User: What surface does this nanobody cover on its target, a HEAT repeat protein from Catenibacillus scindens?

Target: MSKLDKVQKVVHKGKVHELVKLTQDKEEEIRMAAVSGLGEVGGDDGFNALIALLESEDEEIKIAAVKALAIVNNDHAETHLRYLMEHDSNPKIQEAIRKSLSILSKSSH

Starting nanobody: QVQLVESGGGLVQAGGSLRLSCAASGSISSGALWGWYRQAPGKQRELVAAILGRSFTDYADSVKGRFTLSRDNAKNTVYLQMNSLKPEDTAVYYCNVNGRGDYWGQGTQVTVSS

Co-folded model of the target and the binder:
Amino acid sequence: MSKLDKVQKVVHKGKVHELVKLTQDKEEEIRMAAVSGLGEVGGDDGFNALIALLESEDEEIKIAAVKALAIVNNDHAETHLRYLMEHDSNPKIQEAIRKSLSILSKSSH
Amino acid sequence: QVQLVESGGGLVQAGGSLRLSCAASGSISSGALWGWYRQAPGKQRELVAAILGRSFTDYADSVKGRFTLSRDNAKNTVYLQMNSLKPEDTAVYYCNVNGRGDYWGQGTQVTVSS
Repeated sequence: MSKLDKVQKVVHKGKVHELVKLTQDKEEEIRMAAVSGLGEVGGDDGFNALIALLESEDEEIKIAAVKALAIVNNDHAETHLRYLMEHDSNPKIQEAIRKSLSILSKSSH
Repeated sequence: QVQLVESGGGLVQAGGSLRLSCAASGSISSGALWGWYRQAPGKQRELVAAILGRSFTDYADSVKGRFTLSRDNAKNTVYLQMNSLKPEDTAVYYCNVNGRGDYWGQGTQVTVSS
């Protein structure tokens, strides 16, 4: 069983703490799958983990967390994304935020 | 390379409090996962508490409400405040940091006498 298959099993079991550990994996593919998995699992713990990952110095992790916040189904996601947009001048981060905010606004009607 | 130095362990009477500290040497990403684990004689190491950023904390059920994990980014340090200690909390407590490397402290003994 590949390590990526193990990530998907953790997602299906809803084990947020194990996903959070996998966001720190040495392999980028595993890190990205784990961050996406937090969005799929959701809940307060999944949301809080994603918000914590917005503090990452790793641009790719931060972008993945921004994307996952568009699907995590939490009413506070937009507020955190708008705060990050105002406080992170990185153009790649800002573009990712605009895309996620667009998704959130369409789903909120 | 990161080295972790734990302090604050010791002997305490049941009902008492201790505060463990774990200071990291070297640069730790603000996105790293910090945790405390413990291992009692003859038992497997178990998670006590973990923190990621300011928004995510996780506690073992056996310590919820009694232990509080906090972080001081300026000092590269995490603290475990342990209140209402019980003899069952007796163990070696290990600091762990995971941030594209899995780093462990040497452990600090906590002994809770009745």

Model: It covers a mostly helical face and the adjoining loops. With each chain numbered sequentially, not by an antibody scheme, target V20, A49, A52 and L53 form a hydrophobic patch, bordered by polar H17, K21, Q24, N48 and E55. All structures and outcomes here are computed rather than measured, so they may be mistaken.

User: The starting design is our template until a substitution improves on it. Binder A50, in CDR2, only grazes target H17. Does predicted binding get worse or better with A50→H?

Model: Worse, most likely. Histidine just brushes target H17 and V20. Binder L33 gains contact with target Q24, but binder S55 and F56 lose target I51 and V16, respectively. The larger ring may unsettle CDR2 while adding little itself.

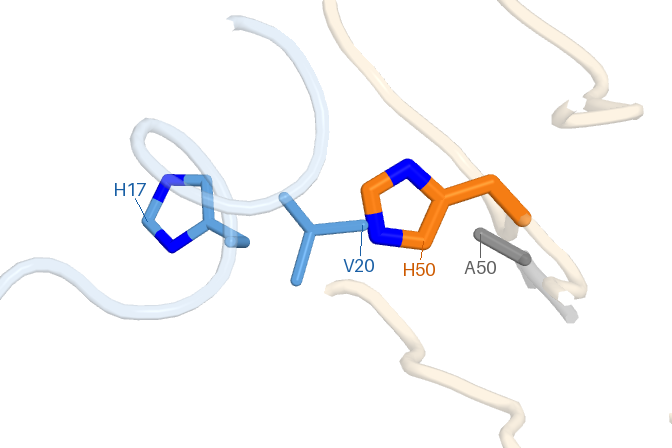
A50→H beside target H17 and V20, with the old side chain gray, the new one orange and target residues blue. Only one of the repeated predictions is pictured each time, with dashes for its possible hydrogen bonds; the text counts only contacts that most of the models share.

User: In CDR3, R100 makes a backbone-to-backbone hydrogen bond with target Q24 and a salt bridge with target D58, but lies near the target's positive R31. Is R100→L predicted to help or hurt?

Model: It hurts badly in the prediction. No reliable bound arrangement emerges, so there are no new contacts to read. Leucine cannot form the salt bridge, which probably matters more than relief from the nearby like charge.

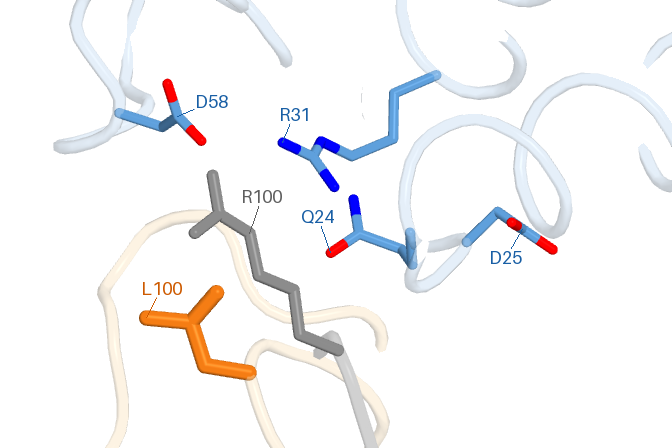
R100→L with target Q24, D25, R31 and D58.

User: L52, in CDR2, rests against target V20, A52 and L53. Does the L52→Y variant retain less predicted affinity than the template?

Model: Yes, it is expected to retain far less. The nanobody can no longer be placed with confidence. A long, rigid ring with a polar tip plausibly fits this hydrophobic spot less well than leucine.

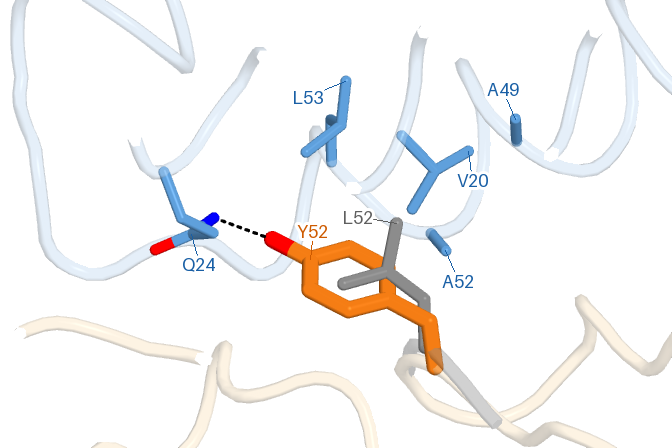
L52→Y with target V20, Q24, A49, A52 and L53.

User: F56, also in CDR2, contacts target V16, V20, D45, N48 and A49. True or false: the F56→Y variant is predicted to bind less tightly than the template.

Model: False; it is predicted to bind more tightly, and it becomes the template. Tyrosine keeps target V20, N48 and A49 while giving up V16 and D45. Binder L33 picks up target Q24, and binder L52 loses target V20. The hydroxyl may suit the patch's polar edge, but it shows no hydrogen bond, and the contacts don't clearly explain the gain.

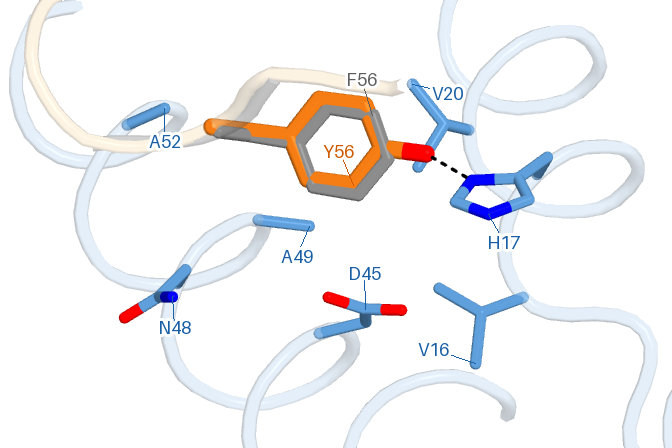
F56→Y among target V16, V20, D45, N48 and A49.

User: Binder L52 now touches target A52 and L53. If we introduce L52→G, should we expect the binder to improve?

Model: No, expect a steep decline. The modelled complex is too uncertain to interpret. Glycine removes the hydrophobic side chain and adds flexibility, so with the tyrosine result, this suggests the site needs something of leucine's size and shape.

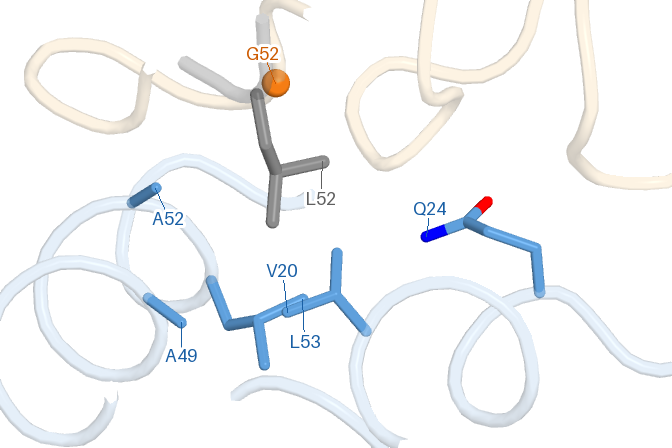
L52→G laid onto the template's pose, near target V20, A52 and L53.

User: S30, in CDR1, hydrogen-bonds to the backbone of target E55. What would you expect S30→L to do to binding strength, if anything?

Model: Probably weaken it, by the prediction. Leucine has no hydroxyl for that bond and hardly reaches E55. Binder R54 gains a salt bridge to target E55, but binder R100 loses its backbone bond to target Q24 and moves away from target R31. Losing a polar contact in CDR1 may shift how CDR3 sits too.

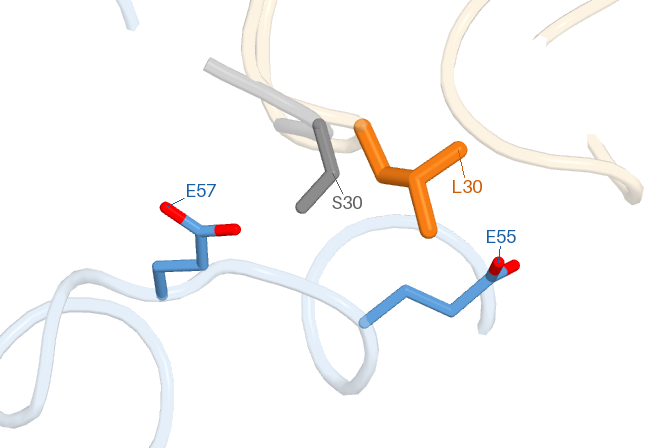
S30→L near target E55 and E57.

User: The next step concerns N98 in CDR3, which lies against target Q24. Is modelled binding worse or better with N98→S?

Model: Most likely neither, so the template keeps N98. Serine still touches Q24 and adds a hydrogen bond to target K21, which also gains a hydrogen bond from binder N96 and a salt bridge from binder D102. Meanwhile, binder D58 loses its hold on target H17. The gains and losses may cancel.

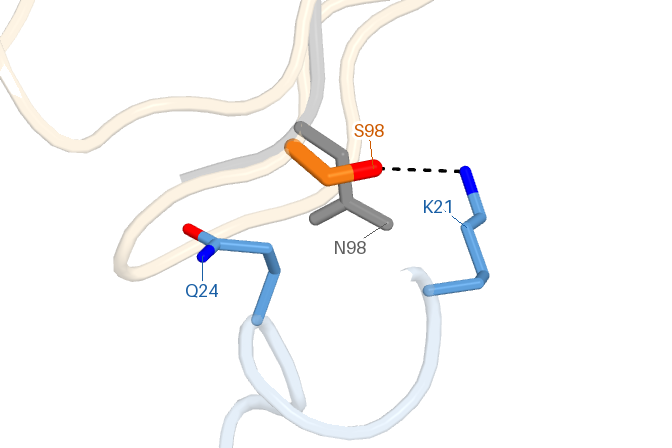
N98→S with target K21 and Q24.

User: Binder Y56 sits on target V20, N48 and A49. Should Y56→W help or hurt?

Model: It is predicted to hurt. Tryptophan keeps those contacts, reaches target V16 and H17, and hydrogen-bonds to target D45, while binder L52 regains target V20. However, packing is lost between binder L33 and target Q24, and between binder D58 and target H17. The bulkier ring may displace its neighbours, so touching more of the target need not mean a better fit.

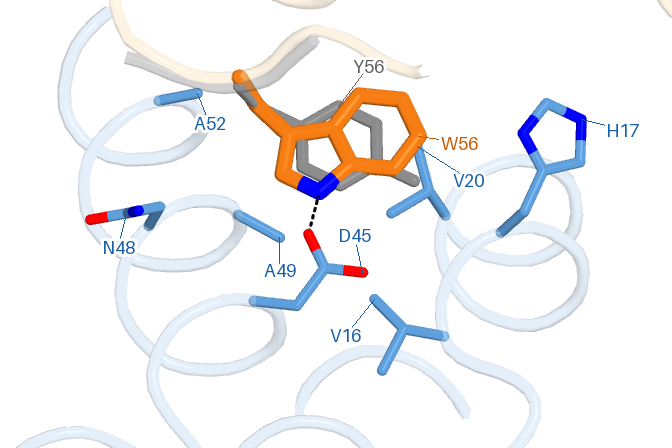
Y56→W among target V16, H17, V20, D45, N48 and A49.

User: G53, in CDR2, has only glancing contact with target A52 and E55. Is the G53→K variant expected to retain less affinity than the template?

Model: Yes, its predicted affinity is lower. Lysine packs against both residues, binder Y37 gains a hydrogen bond to target H17, and binder R54 forms a salt bridge with target E55. Yet binder S55, though now resting on target A52, loses its hydrogen bonds to the backbone of target N48 and A52. Glycine may allow the loop shape those bonds need.

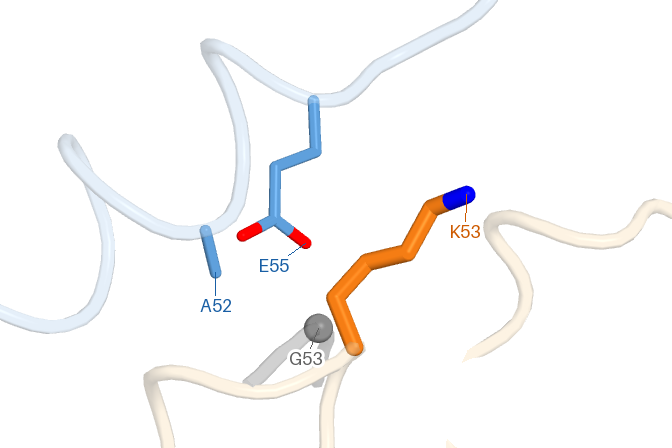
G53→K beside target A52 and E55.

User: Back to binder Y56, on target V20, N48 and A49. True or false: the Y56→P variant is modelled as binding less tightly than the template.

Model: True, and by a wide predicted margin. No dependable binding position is found. Proline removes the aromatic surface and constrains the backbone, either of which could undo the packing of CDR2.

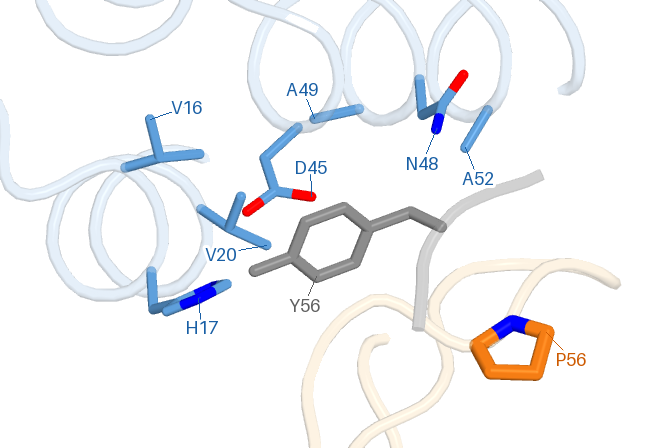
Y56→P laid onto the template's pose, near target V20, N48 and A49.

User: The binder's own D58, in CDR2, touches target H17 and hydrogen-bonds to it. If we introduce D58→K, should we expect an improvement?

Model: No, expect a large decline, with no trustworthy picture of the complex. Aspartate can accept a hydrogen bond from histidine, whereas lysine is longer, positive and a donor. That mismatch is a plausible cause, though the N98→S variant loses this contact without a net penalty, so the lost bond may not be the whole reason.

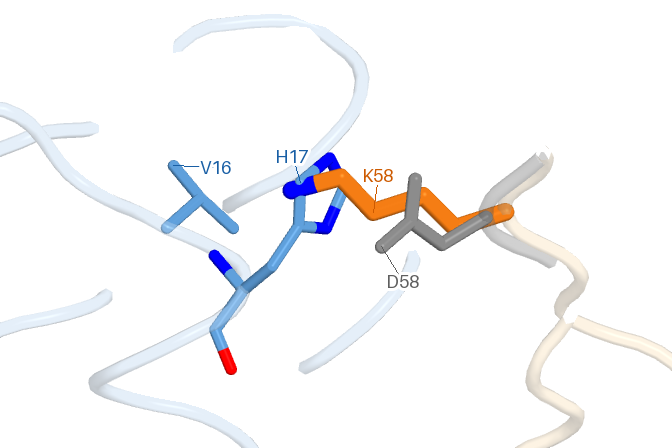
Binder D58→K laid onto the template's pose, beside target V16 and H17.

User: What would you expect Y56→H to do to binding, given the tyrosine's contacts with target V20, N48 and A49?

Model: The prediction is that it weakens it greatly. How the variant would sit remains unresolved. Histidine is aromatic but smaller and more polar, and probably covers V20 and A49 less well than a six-membered ring does.

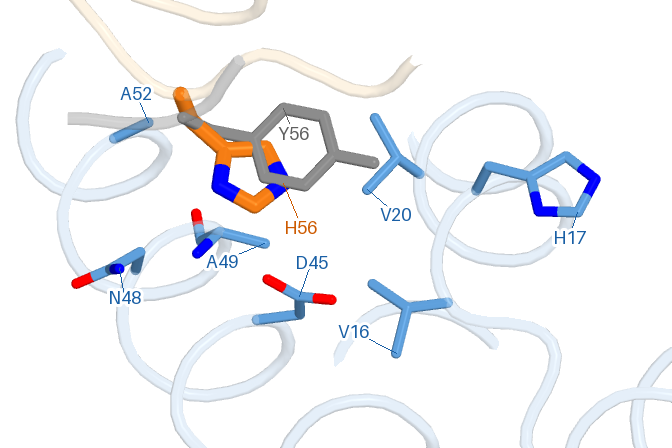
Y56→H with target V20, D45, N48 and A49.

User: Binder N98 still lies against target Q24. Does computed binding get worse or better with N98→F?

Model: Much worse, most likely. The nanobody finds no convincing placement. Since serine is tolerated here, the likely trouble is a large hydrophobic ring beside the target's polar K21 and Q24.

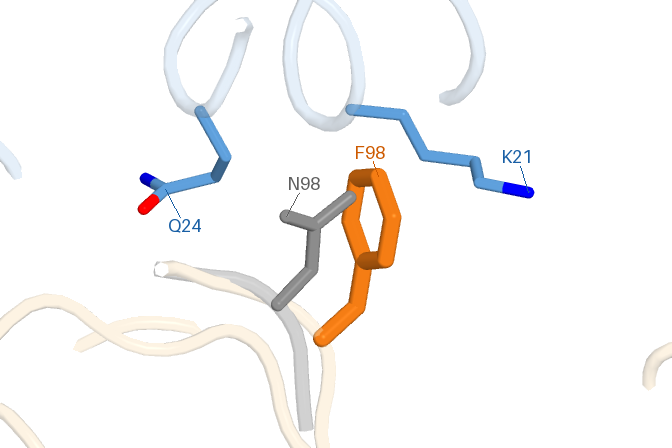
N98→F with target K21 and Q24.

User: G31, in CDR1, hydrogen-bonds through its backbone to target Q24. Is G31→R expected to help or hurt?

Model: It is expected to hurt a great deal. The arginine packs against target E55 and forms a salt bridge with it, and binder S29 hydrogen-bonds to target E57. But the backbone bond to Q24 goes, as does the packing of binder L33 on target Q24 and of binder D58 on target H17. Making room for a long side chain may push CDR1 out of place.

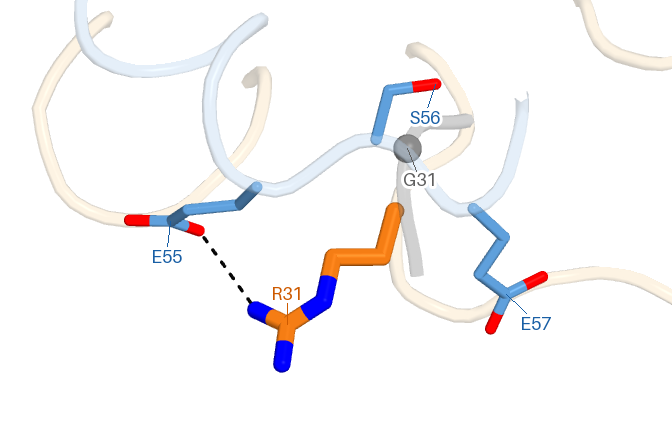
Binder G31→R near target E55, S56 and E57.

User: Binder L52 contacts target A52 and L53. Does the L52→F variant retain less modelled affinity than the template?

Model: Yes, far less is predicted. Phenylalanine touches target V20 as well as A52 and L53, binder Y37 bonds to target H17, and binder Y56 reaches target V16. Against that, binder L33 loses target Q24 and binder D58 loses target H17. Hydrophobicity alone seems insufficient: both rings and glycine fare poorly, which points to leucine's shape.

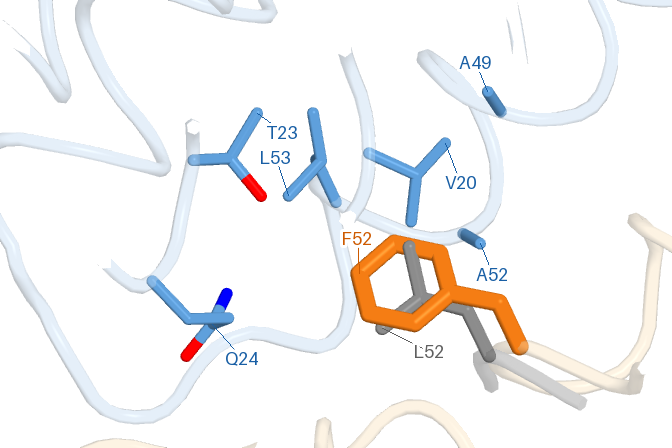
L52→F with target V20, Q24, A52 and L53.

User: G99, in CDR3, only skims target Q24. True or false: the G99→D variant is predicted to bind less tightly than the template.

Model: False; it is predicted to bind far more tightly, and it becomes the template. Aspartate itself still only skims Q24. Elsewhere, binder G101 gains a backbone-to-backbone bond with Q24, binder N98 meets target K21, and binder Y37 bonds to target H17. Binder G31 loses its bond to Q24, binder L33 its packing there, and binder D58 its bond to H17. Aspartate may favor a different CDR3 shape, but its own contacts don't explain the gain.

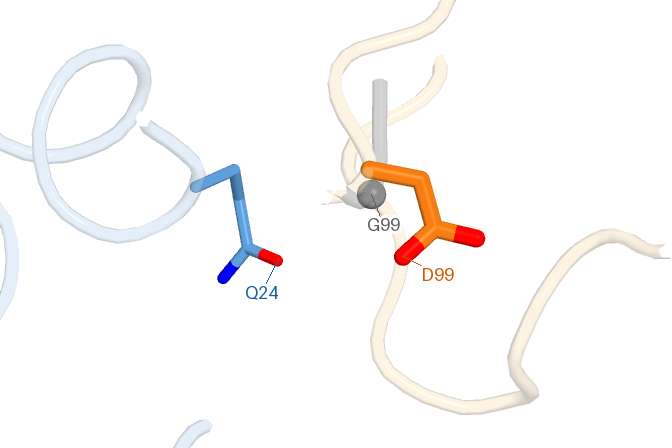
G99→D beside target Q24.

User: Which design comes out best overall?

Model: The one carrying F56→Y and G99→D. It is predicted to bind far better than the starting nanobody, and its interface is modelled with confidence.

Final design: QVQLVESGGGLVQAGGSLRLSCAASGSISSGALWGWYRQAPGKQRELVAAILGRSYTDYADSVKGRFTLSRDNAKNTVYLQMNSLKPEDTAVYYCNVNDRGDYWGQGTQVTVSS

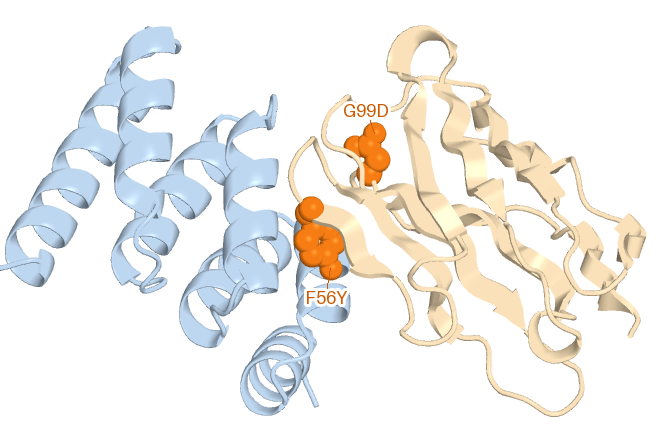
The whole final complex, with the target pale blue, the binder pale orange and the side chains from F56→Y and G99→D as orange spheres.

User: So what does this target want from a binder?

Model: The predictions favor closely fitted side chains on the hydrophobic patch: leucine at binder position 52 against target V20, A52 and L53, and tyrosine at 56 against target V20, N48 and A49. Binder L33 adds cover over target V20 and K21.

Around the patch, they favor polar contacts. Binder S55 bonds to the backbone of target N48 and A52, while binder S30 and R54 engage target E57 and E55. Framework residues Y37 and L47 meet target H17. In CDR3, the preference is for a small polar residue at 98, aspartate at 99 and arginine at 100, which pairs with target D58. The backbones of binder R100 and G101 hold target Q24.

The predictions argue against rings or glycine at binder position 52, and against tryptophan, histidine or proline at 56. They also disfavor the bulkier residues tried at binder 31, 50, 53 and 98, leucine at 30 or 100, and lysine at 58. Several poorer variants gain contacts at the substituted position, so judge a substitution by what happens across the whole interface.